A nanobody against a bacterial STAS/SEC14 domain protein

The surface covered by this nanobody was mostly helical, with loops alongside. It belonged to a bacterial STAS/SEC14 domain-containing protein, and it mixed glutamates and lysines with a few hydrophobic side chains. Every structure and binding outcome here was computed, and none was measured.

The target sequence: MFESEYARCEYIEKDNVVFHTWKKEAHYDDYRDPVKASLELLRDHENSVFIVDARNGFEDVPEDVEWGFKWFLPELKKTGCKIWGFILPQVCQIEGEIDLWTKEIEKNFRVIRAESYEDIVKQIGVGV

The starting nanobody: QVQLVESGGGLVQAGGSLRLSCAASGSFSDILIMGWYRQAPGKQREVVATSHGEGRLDYADSVKGRFTISRDNDKNTVDLQMNNLKPEDTADYYCRAFVRLSDDDFDTYWGQGTQVTVSS

Folding the sequences together gives this model.
Amino acid sequence: MFESEYARCEYIEKDNVVFHTWKKEAHYDDYRDPVKASLELLRDHENSVFIVDARNGFEDVPEDVEWGFKWFLPELKKTGCKIWGFILPQVCQIEGEIDLWTKEIEKNFRVIRAESYEDIVKQIGVGV
Amino acid sequence: QVQLVESGGGLVQAGGSLRLSCAASGSFSDILIMGWYRQAPGKQREVVATSHGEGRLDYADSVKGRFTISRDNDKNTVDLQMNNLKPEDTADYYCRAFVRLSDDDFDTYWGQGTQVTVSS
Repeated sequence: MFESEYARCEYIEKDNVVFHTWKKEAHYDDYRDPVKASLELLRDHENSVFIVDARNGFEDVPEDVEWGFKWFLPELKKTGCKIWGFILPQVCQIEGEIDLWTKEIEKNFRVIRAESYEDIVKQIGVGV
Repeated sequence: QVQLVESGGGLVQAGGSLRLSCAASGSFSDILIMGWYRQAPGKQREVVATSHGEGRLDYADSVKGRFTISRDNDKNTVDLQMNNLKPEDTADYYCRAFVRLSDDDFDTYWGQGTQVTVSS
């Protein structure tokens, strides 16, 4: 488990989920350190699902988007992860940010958007 | 293999307006992010405004309400309309683009810059 001022990252064994929760806006190392921690959890738990709770999410600085596309996404693909979930509020102020990531992510991952963790987990169970 | 060319800089009185333009050319499949950065003498380069391909626009707090970024995906250009200019907006302004060259091949390109001087 990883925890900082900005994020919490944990593995939920019963659901085989790496759960990444944003607590407040983060950039550069404050952003990348939690993301790297989630990647390590995904490496440690084969075929786990990646779920990001972005209800307190934020728009990324361009440098972090570029880092994510050039370095994080390729490393994520190597973990065997196939499903990426987003927990979003009903009215999403960062929809453009989520759409940017989704357009690239969906090339290799099933992307699920829901308003709660439980709703994402229900959708995952359909594909078993 | 990608070039960014800025235009539109110059000298302007405080309270005035300028419009910067940046055109991307070369060999690439698409551009994910285009934007403007600036660097004042003795300062670090900072982001001014960015435009993402899906329509998201971001602005530095210091320029919100005064600057407007716009993007033309057909021409691969990004413009920065700068209104109510202040002396602290004086800087070299640089275009930056994050580009997909091919499937999983990405890179970042910078223009050579255009000088904006705001006199009091």

Residues are numbered sequentially along each chain, without an antibody numbering scheme. Each design added swaps to the best design so far.

The first design swapped R to E at position 100 and T to K at position 108, both in CDR3. The arginine had formed a salt bridge with target E104, and the threonine a hydrogen bond with target E66. The predicted outcome was a large loss of binding. No reliable pose emerged, so the cause was unclear, though placing a glutamate near target E104 may have contributed.

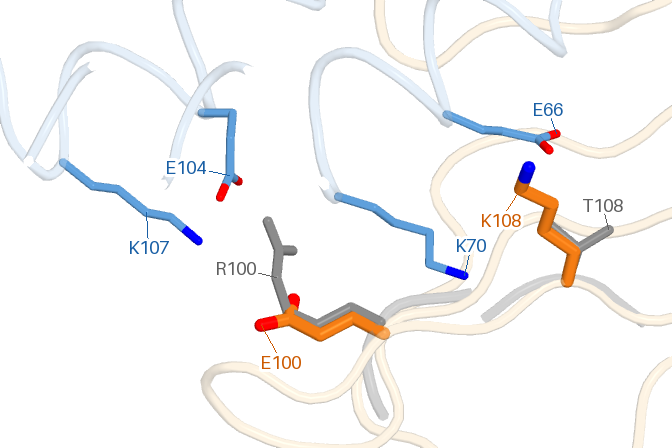
Binder R100E and T108K overlaid on the earlier pose, with old side chains gray, new ones orange, and target E66, K70, E104 and K107 blue. Only one of the repeated predictions is pictured each time, with dashes for its possible hydrogen bonds; only those that persist from model to model count as bonds in the text.

Next came D to E at position 104 in CDR3, where the aspartate had paired with target K77. Predicted affinity roughly matched the starting design, which stayed in place. The glutamate made the same salt bridge, suggesting that the extra length mattered little.

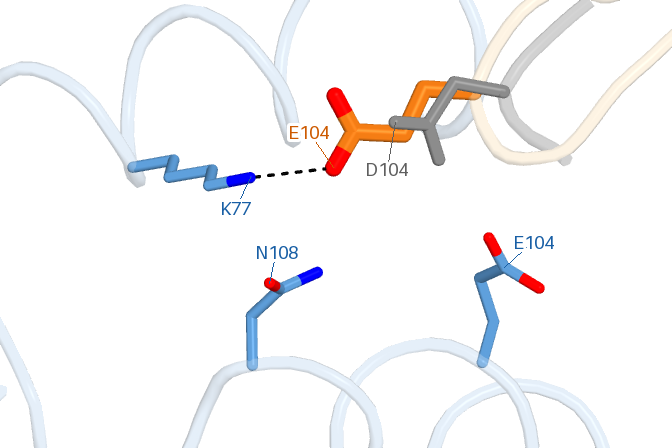
Binder D104E with target K77, E104 and N108.

In CDR1, I to V at position 33 shortened a side chain that had rested against target P62 and V65. Computed affinity worsened sharply. The binder could not be placed with confidence. Since valine is only one carbon smaller, a close fit here probably mattered.

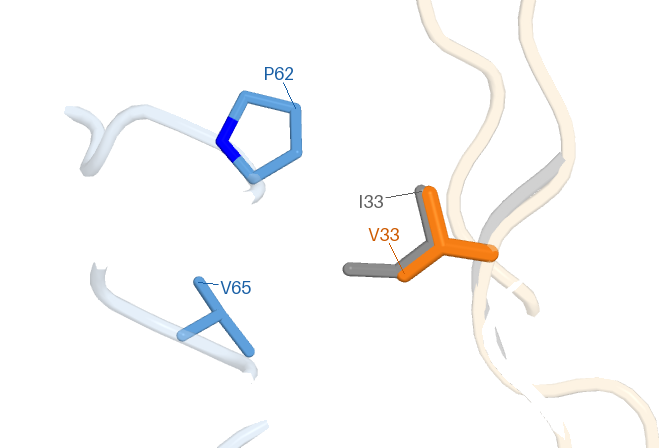
Binder I33V overlaid on the earlier pose, with target P62 and V65.

Another design combined I to E at position 33 with T to G at position 108, replacing the residues that met target P62, V65 and E66. With these installed, the nanobody was predicted to be a far inferior binder. It adopted a different pose, with its E33 paired to target K36 and G108 making no lasting contact. A charge probably suited the original hydrophobic spot poorly.

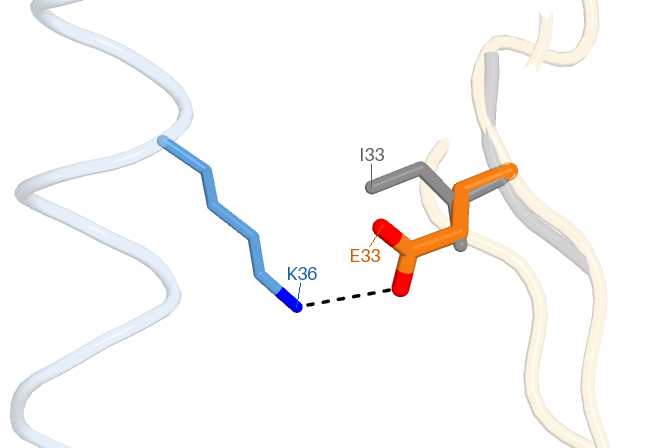
Binder I33E with target K36, the old binder overlaid on the new pose.

E to F at position 54 in CDR2 came with T to H at position 108. The glutamate had lain against target D99 and L100, while the threonine bonded to target E66. For this pair, modelled binding got worse. The phenylalanine met target L100 and K103, but the histidine only grazed E66, and binder R96 stopped packing against target E63. Those losses may have outweighed the new contact.

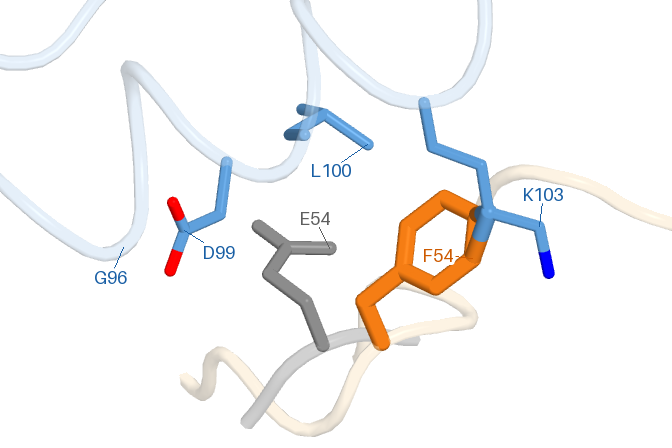
Binder E54F with target G96, D99, L100 and K103.

On its own, E to G at position 54 removed the side chain beside target D99 and L100. Introducing it gave no real shift in predicted binding, and it was not kept. Glycine made no stable contact, so the glutamate had apparently contributed little.

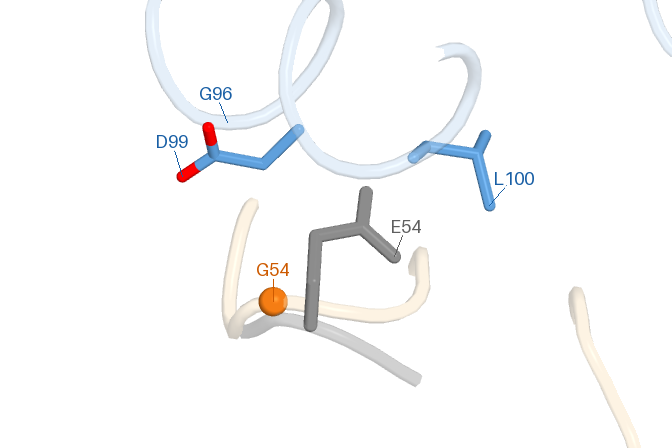
Binder E54G with target G96, D99 and L100.

L to I at position 32 in CDR1 was paired with D to S at position 58 in CDR2. The leucine had leaned on target F69, and the aspartate had sat near target E59. The predicted outcome was a gain in binding, making this the best design so far. The isoleucine brushed target F69 and L100, the serine brushed E59, and binder F106 gained contact with target K70, although binder R56 lost a hydrogen bond to the target's D60 backbone. Relief of repulsion between the two acids was a plausible reason, but neither swap was tested alone.

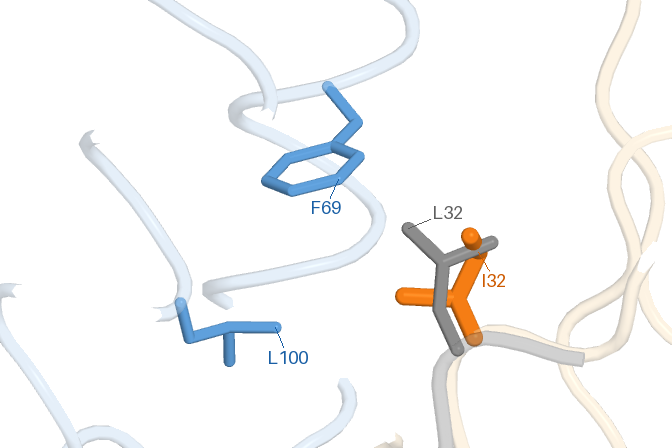
Binder L32I with target F69 and L100.

On that background came S to T at position 58, beside target E59, and F to V at position 106, whose CDR3 ring had covered target F69 and K70. Predicted affinity decreased. The threonine still only skimmed E59, while the valine kept K70 but lost F69. Losing that aromatic contact seemed the likelier cause.

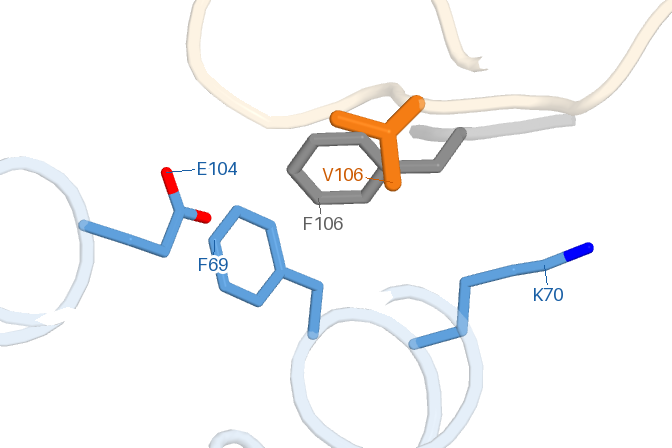
Binder F106V with target F69, K70 and E104.

R to Y at position 56 in CDR2 replaced an arginine that lay against target G96 and formed a salt bridge with E59. Computed affinity improved, and the swap was carried forward. The tyrosine hydrogen-bonded to target E59 and lay across E59, G96 and E97, while binder H52 gained a hydrogen bond to target E97. Together these may have more than repaid the lost salt bridge.

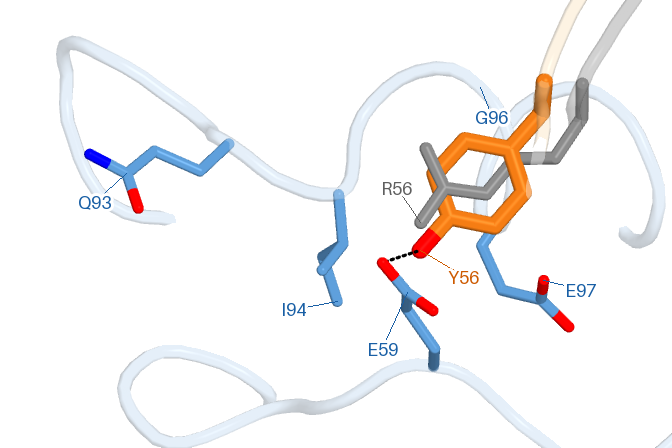
Binder R56Y with target E59, G96 and E97.

The next design swapped I back to L at position 32, against target F69, and L to N at position 57, in light contact with target E59. With both installed, the nanobody was expected to be an equivalent binder, and neither was kept. Leucine still met F69, and asparagine made no lasting contact. Binder I33 gained target L100 while binder H52 lost its bond to target E97, changes that may have cancelled out.

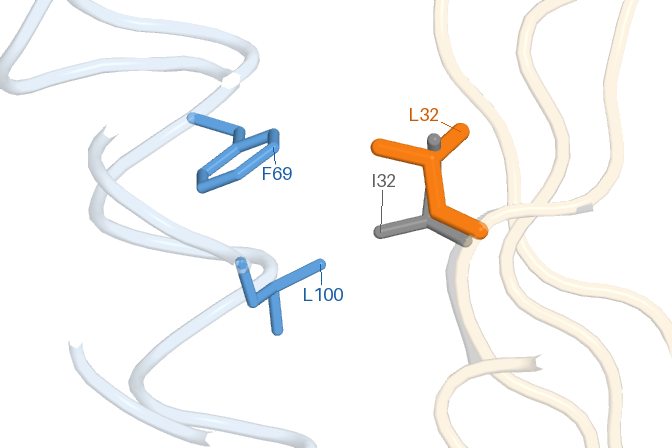
Binder I32L with target F69 and L100.

F to D at position 106 came with D to N at position 107. The ring had covered target F69 and K70, and the old aspartate had grazed K70. Here, modelled binding got much worse. The asparagine still grazed K70, but binder D106 lost the ring's contacts and sat near target E104. Trading hydrophobic packing for charge repulsion was the likely problem.

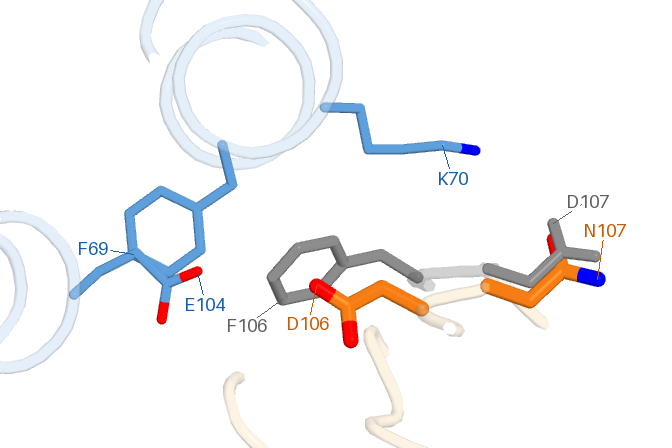
Binder F106D and D107N with target F69, K70 and E104.

G to V at position 53 and E to W at position 54 enlarged CDR2. The glycine had brushed target L100, and the glutamate by now paired with target K103. Introducing them brought a decline in predicted binding. Valine found no stable partner, tryptophan lay against target L100 and K103, and binder H52 lost its bond to target E97. The added bulk may have disturbed the loop.

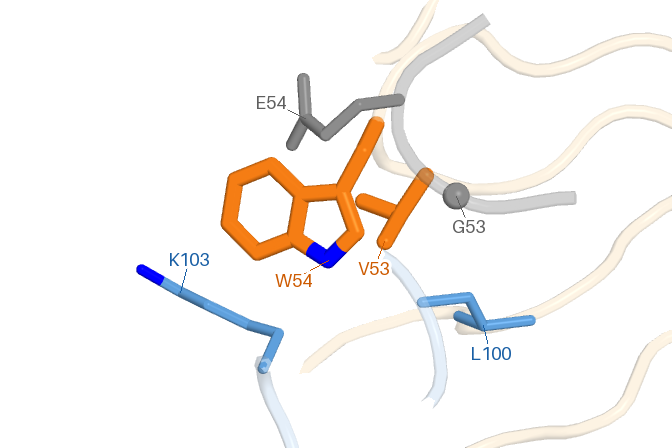
Binder G53V and E54W with target L100 and K103.

F to L at position 98 replaced a CDR3 ring resting on target E66, F69 and K70. The computed outcome was a large loss of binding. Leucine reached target V65 and E66 but neither F69 nor K70, and binder Y56 lost its packing against target E97. The broad ring was probably needed to span this stretch of helix.

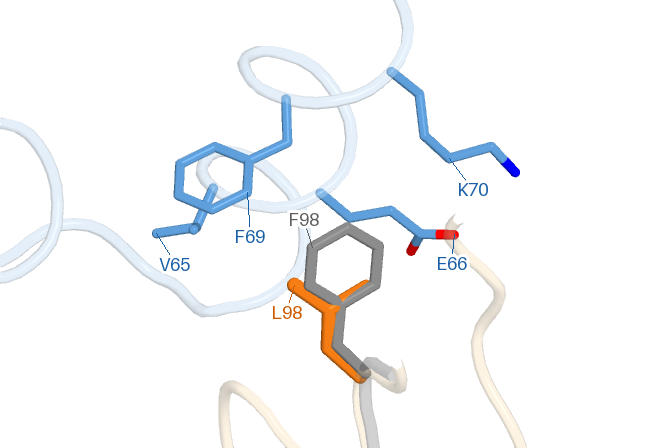
Binder F98L with target V65, E66, F69 and K70.

Y to K at position 56 replaced the tyrosine lying across target E59, G96 and E97. Predicted affinity about matched the best design so far, so tyrosine stayed. Lysine met target G96 and formed a salt bridge with E59, while binder H52 lost its bond to target E97. These contacts resembled arginine's and did not explain why lysine kept pace with tyrosine.

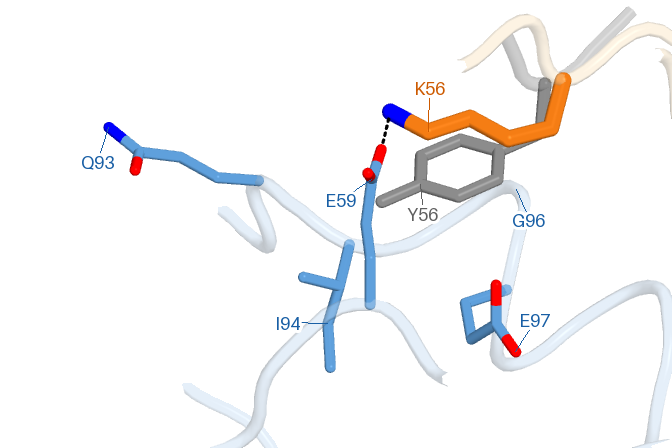
Binder Y56K with target E59, G96 and E97.

I to M at position 33 was combined with R to P at position 100. The isoleucine had sat on target P62 and V65, and the arginine had paired with target E104. Modelled affinity worsened. Methionine kept both contacts and added target E66, but proline held on to nothing. The lost salt bridge or a stiffer loop may have outweighed new salt bridges from binder D30 and D104 to target K103 and K77, though methionine could have shared the blame.

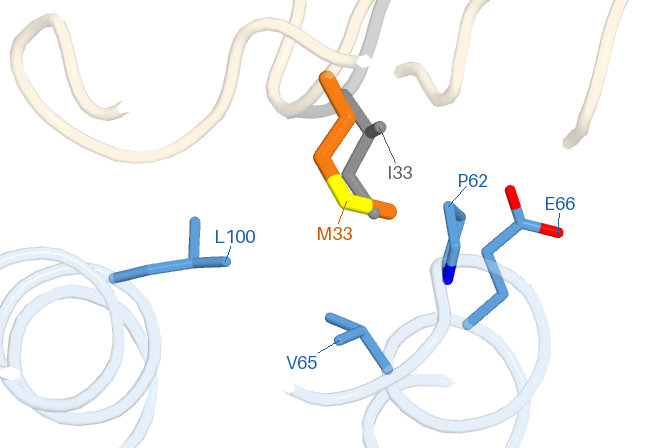
Binder I33M with target P62, V65, E66 and L100.

I to D at position 33, over target P62 and V65, came with D to R at position 107, at the edge of target K70. With these installed, the nanobody was predicted to be an inferior binder. The pose changed, leaving the new aspartate paired with target K36 and near the target's own D33, and the arginine without a stable contact. Again, an acid seemed unable to replace the hydrophobic contact.

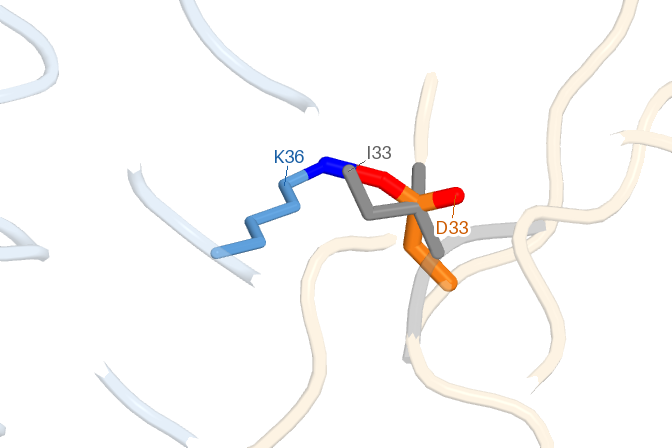
Binder I33D with target K36, the old binder overlaid on the new pose.

Y to F at position 56 and S to V at position 58 removed two hydroxyls, both hydrogen-bonded to target E59. For this pair, predicted binding got better, and both swaps were kept. The phenylalanine covered target E59, G96 and E97 and also reached I94, while the valine rested on E59. Binder I32 settled against target L100, and binder H52 shifted its packing from target L100 to E97. Broader nonpolar contact probably outweighed the hydrogen bonds, though the credit could not be divided.

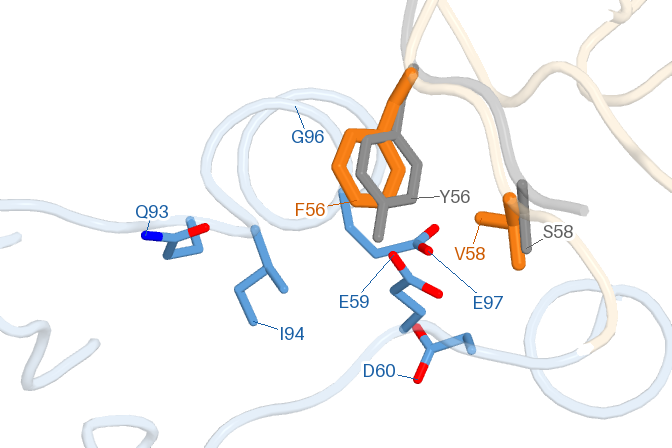
Binder Y56F and S58V with target E59, I94, G96 and E97.

F to L at position 56 removed the ring spanning target E59, I94, G96 and E97. Introducing it gave a decline in computed binding. Leucine kept only G96 and E97, binder H52 lost its hold on target E97, and binder I32 no longer pressed on target L100. Leucine apparently lacked the reach to span the site.

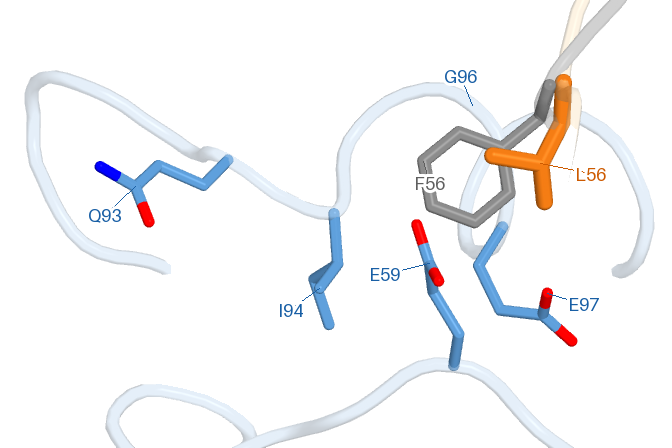
Binder F56L with target E59, I94, G96 and E97.

The best design overall carried L to I at position 32, R to F at position 56 and D to V at position 58. It was predicted to bind far better than the start, with a confidently modelled interface.

Its sequence: QVQLVESGGGLVQAGGSLRLSCAASGSFSDIIIMGWYRQAPGKQREVVATSHGEGFLVYADSVKGRFTISRDNDKNTVDLQMNNLKPEDTADYYCRAFVRLSDDDFDTYWGQGTQVTVSS

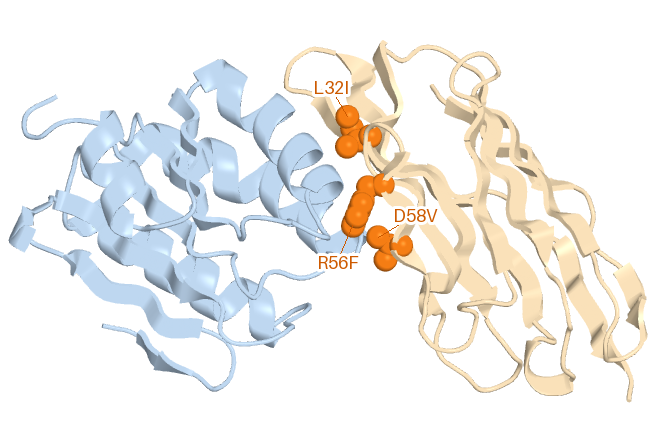
The final complex, with the target pale blue, the binder pale orange, and side chains that differ from the start as orange spheres.

For this target, the predictions favored a hydrophobic core on the binder: isoleucine at position 33 against target P62 and V65, and phenylalanines at 98 and 106 over target F69 and K70. In CDR2 they favored phenylalanine at 56 together with valine at 58, beside target E59. Position 32 seemed to accept leucine or isoleucine, and position 54 could do without a side chain in the starting design.

The favored design also met the target's glutamates with polar partners: binder Y37 with target E63, binder H52 with target E97, binder R96 and T108 with target E66, and binder R100 with target E104. None of these was tested alone. The predictions argued against shrinking binder positions 33, 56 or 98. Less directly, through paired swaps, they argued against losing the ring at 106, adding bulk at 53 and 54, and placing acids at 33, 58, 100 or 106.